# Mutating an antibody Fv against a Marvinbryantia DUF3837 protein

Target, the DUF3837 domain-containing protein from Marvinbryantia: MIKELARDAVQIKMKAKEESPLISVYEFCYAAGLGLRVMGIPAAEAEKLRGEEDFLELKKKVQELVKDSAAFADYPNGGRLQSLITGCRFKGQMAPEAYELFDMGYRGGK

Starting Fv, with heavy (H:) and light (L:) chains each numbered sequentially: VH: QITLKESGPTLVKPTQTLTLTCTVSGFSLTGNAVNWIRQPPGKALEWLGVILDNDYPIYNAAFMSRLTITKDNSKNQVVLTMNNMDPVDTATYYCARELQKEDSYAFDYWGQGTLVTVSS VL: DIQMTQSPSSLSASVGDRVTITCKASQDIRKSVAWYQQKPGKAPKLLIYDASNRLTGVPDRFSGSGYGTDFTFTISSLQPEDIATYFCQQDFGEAITFGQGTKLEIK

Computed backbone of the complex, before any changes:
Amino acid sequence: MIKELARDAVQIKMKAKEESPLISVYEFCYAAGLGLRVMGIPAAEAEKLRGEEDFLELKKKVQELVKDSAAFADYPNGGRLQSLITGCRFKGQMAPEAYELFDMGYRGGK
Amino acid sequence: QITLKESGPTLVKPTQTLTLTCTVSGFSLTGNAVNWIRQPPGKALEWLGVILDNDYPIYNAAFMSRLTITKDNSKNQVVLTMNNMDPVDTATYYCARELQKEDSYAFDYWGQGTLVTVSS
Amino acid sequence: DIQMTQSPSSLSASVGDRVTITCKASQDIRKSVAWYQQKPGKAPKLLIYDASNRLTGVPDRFSGSGYGTDFTFTISSLQPEDIATYFCQQDFGEAITFGQGTKLEIK
Repeated sequence: MIKELARDAVQIKMKAKEESPLISVYEFCYAAGLGLRVMGIPAAEAEKLRGEEDFLELKKKVQELVKDSAAFADYPNGGRLQSLITGCRFKGQMAPEAYELFDMGYRGGK
Repeated sequence: QITLKESGPTLVKPTQTLTLTCTVSGFSLTGNAVNWIRQPPGKALEWLGVILDNDYPIYNAAFMSRLTITKDNSKNQVVLTMNNMDPVDTATYYCARELQKEDSYAFDYWGQGTLVTVSS
Repeated sequence: DIQMTQSPSSLSASVGDRVTITCKASQDIRKSVAWYQQKPGKAPKLLIYDASNRLTGVPDRFSGSGYGTDFTFTISSLQPEDIATYFCQQDFGEAITFGQGTKLEIK
């Protein structure tokens, strides 16, 4: 339920004509996982990032990987996904369901 | 020395488009975010938006439909464009640098500001 | 948007007085508050970030505290040059918002 809502929110925001920020840890974690998949980051490296206990540290590491990547140019709505990840300013705490969203995004939403 | 300076027209007619340029010195736009903030006379500051070090803009939803922020990293310039100006948009417009602290989005250096009057 | 409500809206105090200004956030914003000083005709000047951290070069008489929704800015001993309007700012939400300001005057 919460996972499907956050996935759907990210997909809607990826398709929007105007910028719309990620405003929750759940939205960010789904988008981050999907972004790592788009970049082809190996599963072992993605799992290491997923293990980060501090949300702000996870956000920093993912944003640094994503911000200069060329991989997003060929993915549907990839430029918007890249912008959503790098523009996230949410400061919330990590929650257990957020890790599941990271995995869901990395598996391409499945 | 870190400086920001706003330049552009000071008088704009209703319905016209405002274009302001923020010229920066002493820091790079590829390593810093720059925000636009305005202050109507005698009123609170209003955040308009930010352009990030990776060139992506984020806008306040209240202005999103008529606001564009762009930059040219090699010219040290950030440009604000606001369409369909109205007398209520009369304000002093500032550009400001974001503080270089993780997870703080306060503004440590500001331009002097430029008063833009929207009037017939 | 997260609203920041300052009190008082204006304040008159004597040199040497302790001055306290408060901001209330419309929701929990943890420590995500900054405080600015603005003199007439000038840009705001950042004094405090993350509720309590003084920016380098800001005199020790300026301090901040708070967590959650209630935030306090204090001038421990008011000086003549402290005449200004003071603003709080939150940076927790998707849009940055400011308090309406507190005008500080010397008696």

All structures were predicted, and every binding outcome was computed from their interfaces rather than measured.

## Variant 1

H:aspartate 53 went to glycine, H:isoleucine 58 to threonine, H:glutamate 102 to histidine and H:tyrosine 105 to lysine. H:Asp53 had lacked a stable partner, H:Ile58 had rested on target Gly87 and Arg89, H:Glu102 had paired with target Lys60, and H:Tyr105 had lain against target Arg89 and Lys91.

The variant ranked worse than the start and could not be placed reliably. A lysine beside two basic target residues may have been repelled, although no mutation was isolated.

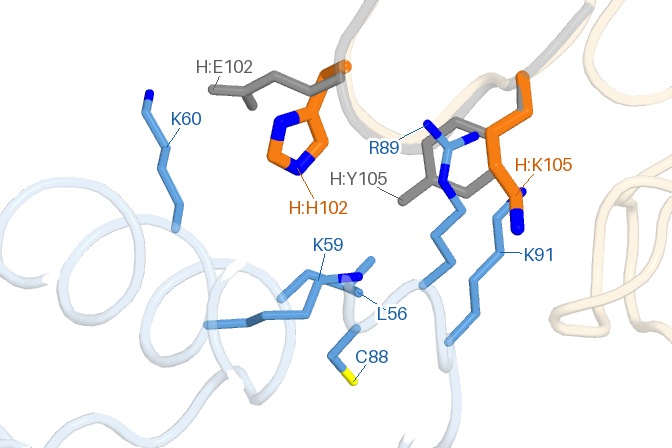
H:tyrosine 105 to lysine and H:glutamate 102 to histidine, overlaid on the earlier pose, with old side chains gray, new ones orange, and target residues including Lys60, Arg89 and Lys91 blue. Dashes in these pictures mark polar contacts in a single prediction; some don't hold up in repeat predictions, and the text doesn't count them.

## Variant 2

The mutations were H:tyrosine 56 to glutamine, H:glutamate 98 to tryptophan and L:arginine 30 to serine. The original residues had, respectively, touched target Ser83, formed a salt bridge with Arg89 and grazed Lys91 through Gln93.

Predicted affinity fell, and no dependable pose emerged. Replacing the arginine's acidic partner with a bulky ring was one plausible cause.

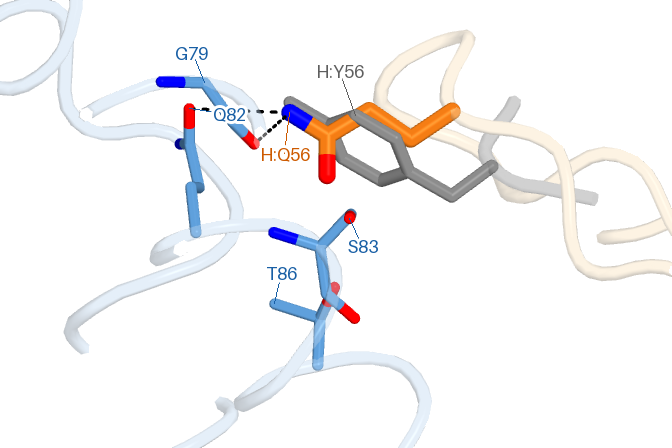
H:tyrosine 56 to glutamine, with target Gln82, Ser83 and Thr86.

## Variant 3

This variant changed H:tyrosine 56 to phenylalanine, H:proline 57 to lysine, H:glutamate 98 to aspartate and H:glutamate 102 to proline. In that order, the old residues had touched target Ser83, grazed Glu19, paired with Arg89, and paired with Lys60 near the like-charged Glu57.

It ranked far better and became the working design. H:Phe56 nestled among target Glu19, Pro21, Ser83 and Leu84. New salt bridges joined H:Lys57 to target Glu19 and H:Asp103 to target Lys59, while H:Asp98 kept the bridge to Arg89. H:Pro102 made no lasting contact. Broader packing and new charge pairs probably outweighed the lost Lys60 bridge.

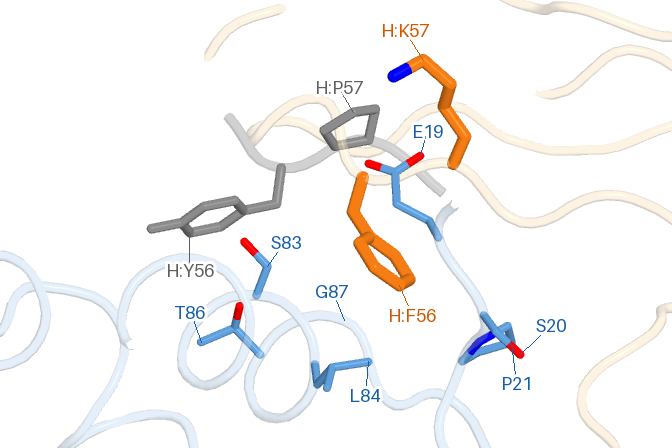
H:tyrosine 56 to phenylalanine and H:proline 57 to lysine, with target Glu19, Pro21, Ser83 and Leu84.

## Variant 4

H:leucine 99, which had no consistent target contact, was changed to isoleucine.

The mutation was predicted to be neutral and was not kept. L:Asp91 gained a backbone hydrogen bond to target Lys91, but H:Ile99 also lacked a partner, which likely made the isomers interchangeable.

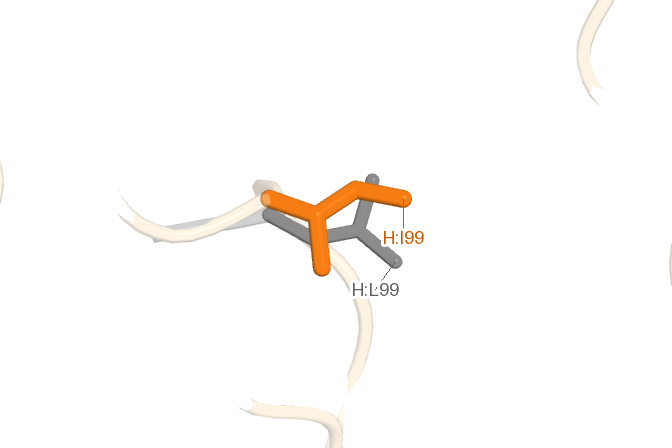
H:leucine 99 to isoleucine, with no target residue near enough to draw.

## Variant 5

H:lysine 101 went to glutamate, H:serine 104 to valine and L:glycine 93 to threonine. H:Lys101 had lacked a stable partner, while H:Ser104 and L:Gly93 had brushed target Lys91 and Arg89, respectively.

The set was predicted to boost binding and was carried forward. The contacts did not explain why: H:Val104 only brushed Lys91, and the others engaged nothing steadily. A more negative loop may have suited this basic surface.

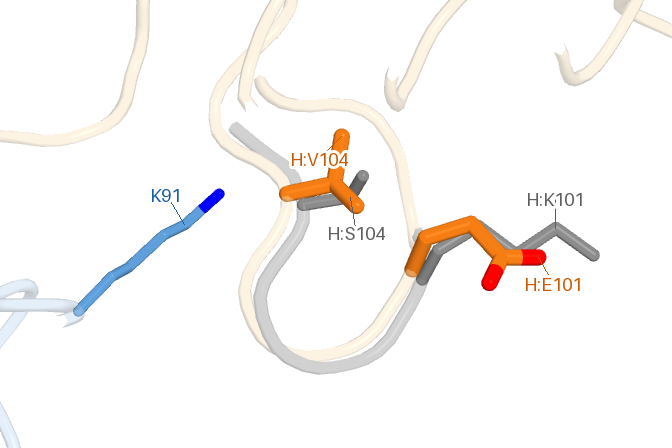
H:serine 104 to valine and H:lysine 101 to glutamate, with target Lys91.

## Variant 6

H:lysine 57, which in the working design only grazed target Glu19, was returned to proline.

Predicted affinity fell sharply. The proline held no contact and H:Phe56 lost its packing against Glu19, although L:Glu94 gained contacts with target Arg89. Proline may have both removed a charge attraction and constrained the loop carrying the ring.

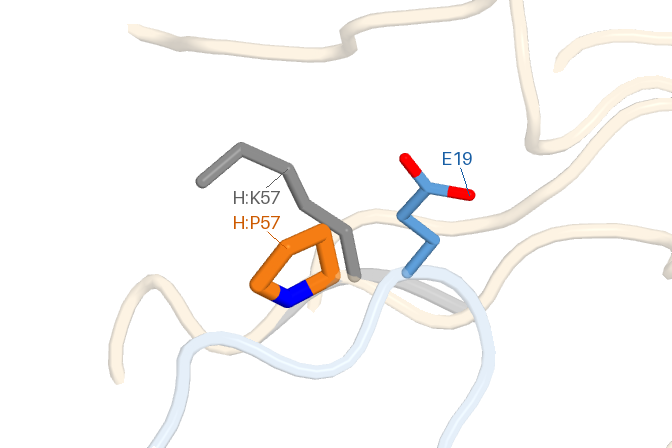
H:lysine 57 to proline, with target Glu19.

## Variant 7

H:aspartate 55 to glycine accompanied three reversions: H:phenylalanine 56 to tyrosine, H:aspartate 98 to glutamate and H:valine 104 to serine. The outgoing residues had, respectively, brushed target Glu19, filled the patch around Pro21 and Leu84, paired with Arg89 and grazed Lys91.

The variant ranked far worse. H:Tyr56 exchanged target Glu19 for Gly87, H:Glu98 kept the salt bridge, and the other two lost their light contacts. Drifting from Glu19 may have contributed.

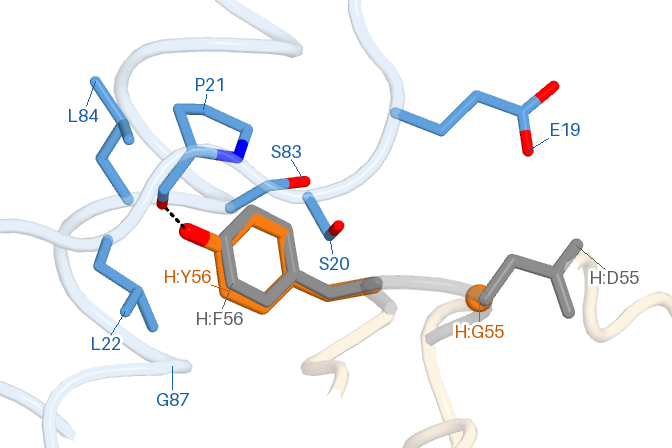
H:phenylalanine 56 to tyrosine and H:aspartate 55 to glycine, with target Glu19, Pro21, Leu84 and Gly87.

## Variant 8

The mutations were H:isoleucine 58 to valine, L:arginine 30 to glycine, L:aspartate 50 to asparagine and L:phenylalanine 92 to methionine. H:Ile58 had spanned target Pro21 and Arg89. L:Phe92 had leaned on target Lys91, which L:Asp50 and L:Arg30 grazed.

The combination was predicted to be strongly deleterious. H:Val58 reached only Pro21, L:Gly30 lost contact and L:Asn50 still grazed Lys91. L:Met92 packed against that lysine and shared a backbone hydrogen bond with it. Several losses of bulk or charge may have added up.

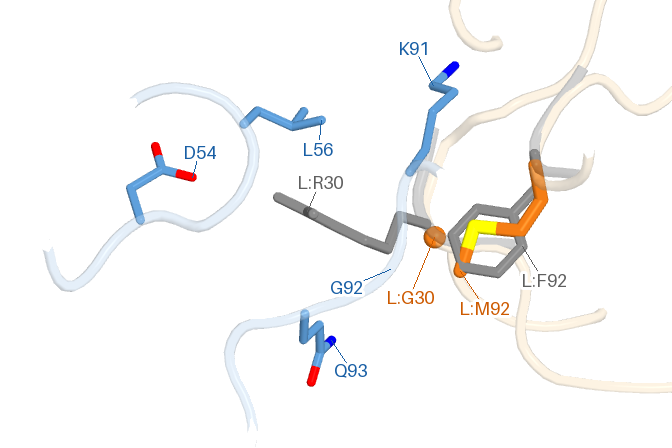
L:phenylalanine 92 to methionine and L:arginine 30 to glycine, with target Asp54, Lys91, Gly92 and Gln93.

## Variant 9

H:glycine 31 went to serine, H:aspartate 55 to glycine and H:glutamine 100 to proline. Only H:Asp55 had reached the target, lightly, at Glu19.

The set was predicted to diminish binding. The mutated positions made no new contacts, but H:Phe56 left target Ser83, while L:Arg30 paired with target Asp54 and L:Glu94 met Arg89. Changing glycines and adding proline may have altered the loops' preferred shapes.

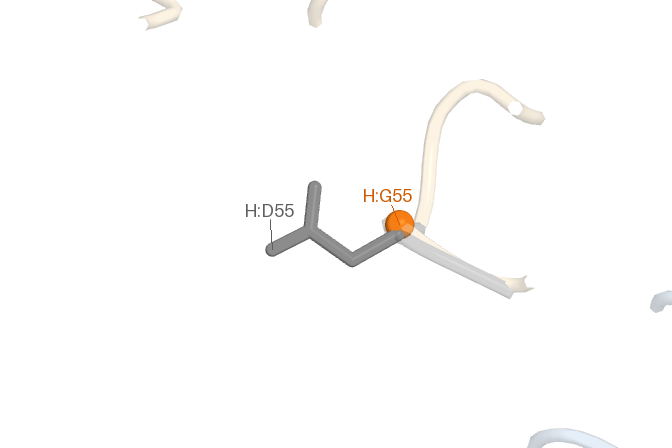
H:aspartate 55 to glycine, with no target residue near enough to draw.

## Variant 10

H:lysine 57, in light contact with target Glu19, was mutated to serine.

The variant ranked worse. Serine still brushed Glu19 and L:Glu94 met target Arg89, but H:Phe56 lost target Leu84. Since serine lacks proline's rigidity, the result suggested that lysine's charge or length mattered in itself.

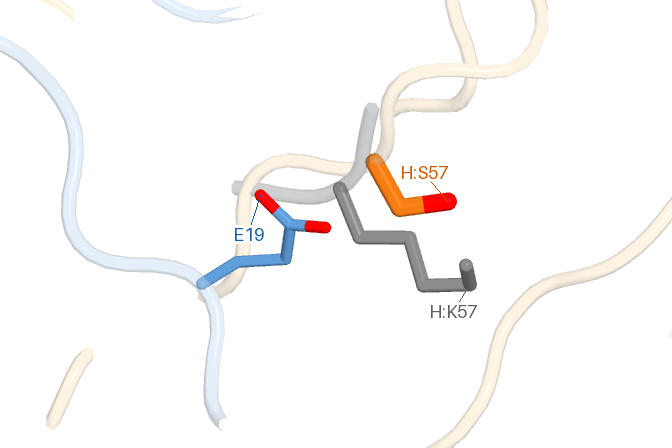
H:lysine 57 to serine, with target Glu19.

## Variant 11

This variant changed H:aspartate 55 to asparagine, H:aspartate 98 to phenylalanine and L:serine 32 to tyrosine. These had, respectively, grazed target Glu19, formed a salt bridge with Arg89 and hydrogen-bonded to Lys91.

Predicted affinity fell steeply, and the pose became uncertain. Large rings probably suited the two basic target residues poorly compared with their former small, polar partners.

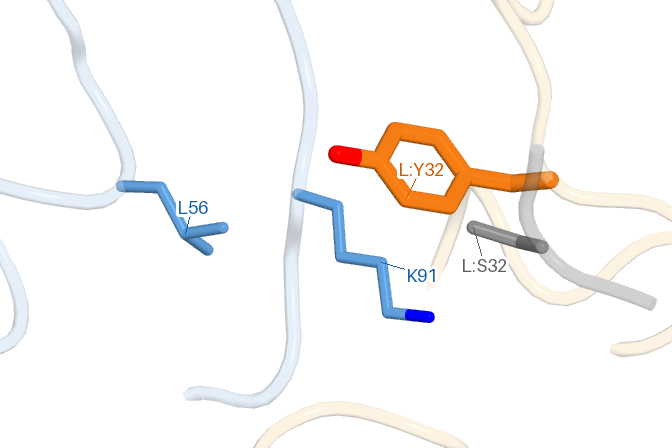
L:serine 32 to tyrosine, with target Leu56 and Lys91.

## Variant 12

L:alanine 95, which had no lasting target contact, was changed to glutamine.

The mutation was predicted to be beneficial and entered the working design. Glutamine also lacked a partner, so its effect was presumably indirect. H:Tyr105 gained a hydrogen bond to target Lys59, H:Lys57 again formed its salt bridge with target Glu19, and H:Ile58 left target Arg89.

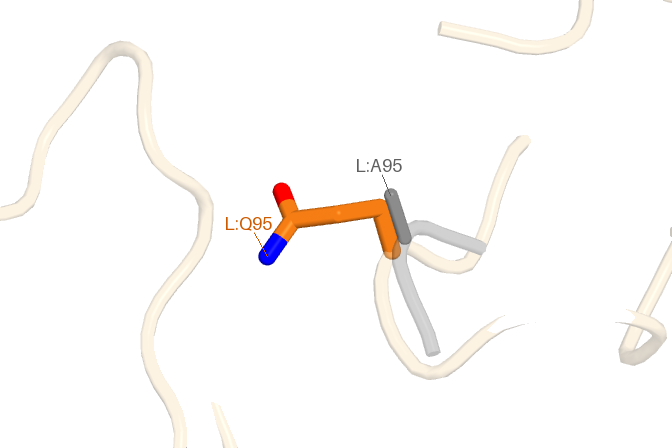
L:alanine 95 to glutamine, with no target residue near enough to draw.

## Variant 13

H:aspartate 55 went to glycine, H:lysine 57 to valine, H:glutamine 100 to proline and L:glutamate 94 to aspartate. H:Asp55 had brushed target Glu19, H:Lys57 had paired with it, H:Gln100 had lacked a partner, and L:Glu94 had rested on target Pro21.

The variant ranked far worse. H:Val57 and L:Asp94 made only glancing contacts, H:Ile58 shifted from target Pro21 to Arg89, and H:Tyr105 lost its bond to target Lys59. A looser hold on Glu19 and Pro21 was a likely cause.

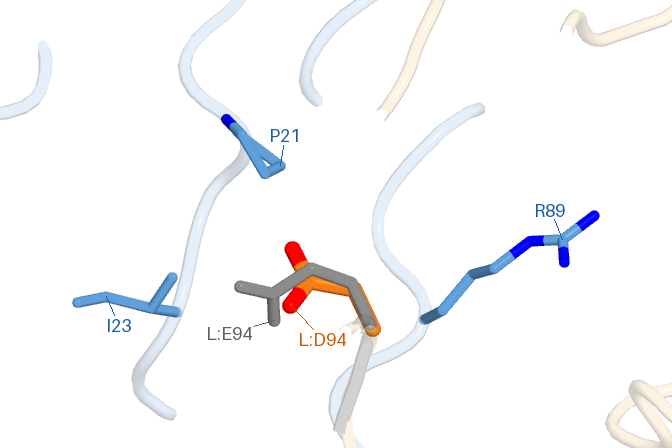
L:glutamate 94 to aspartate, with target Pro21, Ile23 and Arg89.

## Variant 14

L:glutamate 94, lying against target Pro21, was changed to aspartate on its own.

This was predicted to diminish binding greatly. Aspartate merely skimmed target Pro21, Leu22 and Arg89, and H:Ile58 also lost Pro21. With charge unchanged, glutamate's extra methylene apparently supplied the necessary reach.

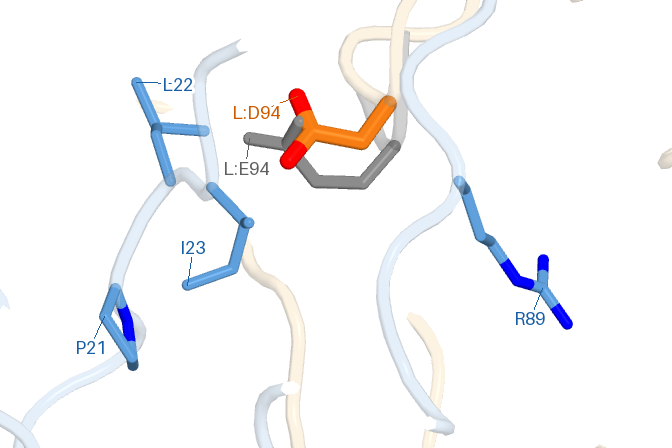
L:glutamate 94 to aspartate, with target Pro21, Leu22, Ile23 and Arg89.

## Variant 15

The mutations were H:asparagine 54 to proline, H:phenylalanine 56 to leucine, H:valine 104 to isoleucine and L:aspartate 91 to arginine. H:Asn54 had hydrogen-bonded to target Ser83 and Thr86, beside the patch covered by H:Phe56. H:Val104 had grazed target Lys91, the salt-bridge partner of L:Asp91.

The set was predicted to be highly deleterious and gave no trustworthy pose. Lost hydrogen bonds, reduced packing and repulsion from Lys91 could each have contributed.

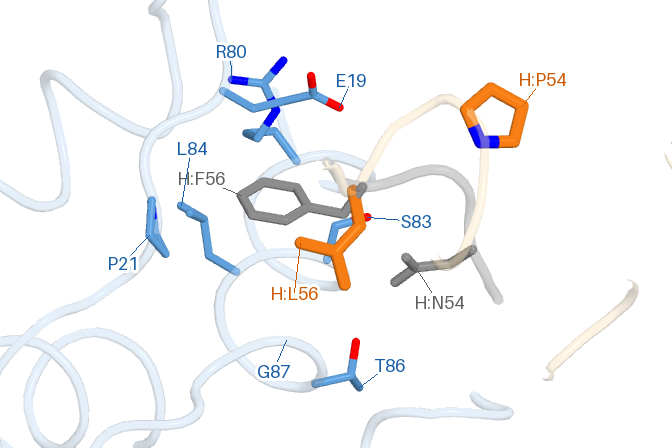
H:phenylalanine 56 to leucine and H:asparagine 54 to proline, overlaid on the earlier pose, with target Pro21, Ser83, Leu84 and Thr86.

## Variant 16

H:lysine 57, now in a salt bridge with target Glu19, was mutated to proline.

Predicted affinity fell markedly. Proline lay against Glu19, and H:Tyr105 lost its hydrogen bond to target Lys59. Packing alone seemed unable to replace the flexible, charged side chain.

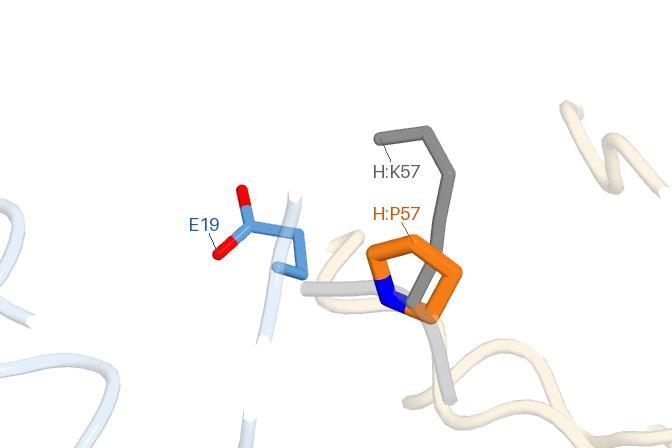
H:lysine 57 to proline, beside target Glu19.

## What the predictions favored

Variant 12, which also carried the mutations of variants 3 and 5, was the best overall. It ranked far better than the start and had a confidently predicted interface.

Its sequence: VH: QITLKESGPTLVKPTQTLTLTCTVSGFSLTGNAVNWIRQPPGKALEWLGVILDNDFKIYNAAFMSRLTITKDNSKNQVVLTMNNMDPVDTATYYCARDLQEPDVYAFDYWGQGTLVTVSS VL: DIQMTQSPSSLSASVGDRVTITCKASQDIRKSVAWYQQKPGKAPKLLIYDASNRLTGVPDRFSGSGYGTDFTFTISSLQPEDIATYFCQQDFTEQITFGQGTKLEIK

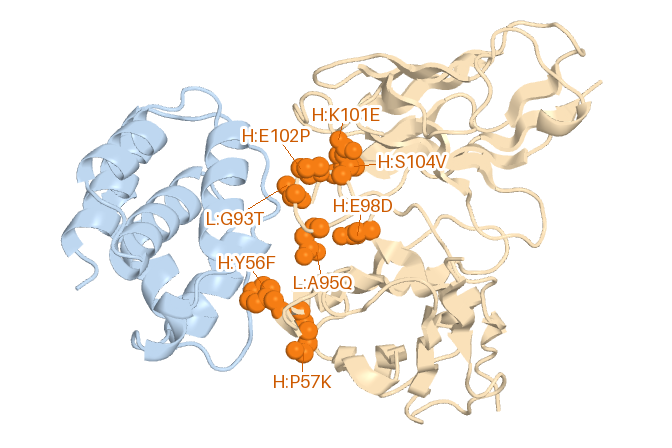
The final complex, with the target pale blue, the binder pale orange and side chains differing from the start as orange spheres.

The predictions favored acidic partners for the target's basic residues: H:Asp98 for Arg89, H:Asp103 for Lys59 and L:Asp91 for Lys91. The rings of H:Tyr105 and L:Phe92 lay against target Arg89 and Lys91, while polar H:Asn54 hydrogen-bonded to target Ser83 and Thr86.

Around target Glu19 and Pro21, they favored aromatic H:Phe56, positive H:Lys57, hydrophobic H:Ile58 and the longer acid L:Glu94. Single mutations supported H:Lys57, L:Glu94 and the noncontacting L:Gln95, whereas the other preferences rested on modelled contacts and grouped changes.

The predictions argued against replacing H:Lys57 or shortening L:Glu94. Less directly, they disfavored glycine in place of H:Asp55, and bulky or positive replacements for the acids facing target Arg89 and Lys91.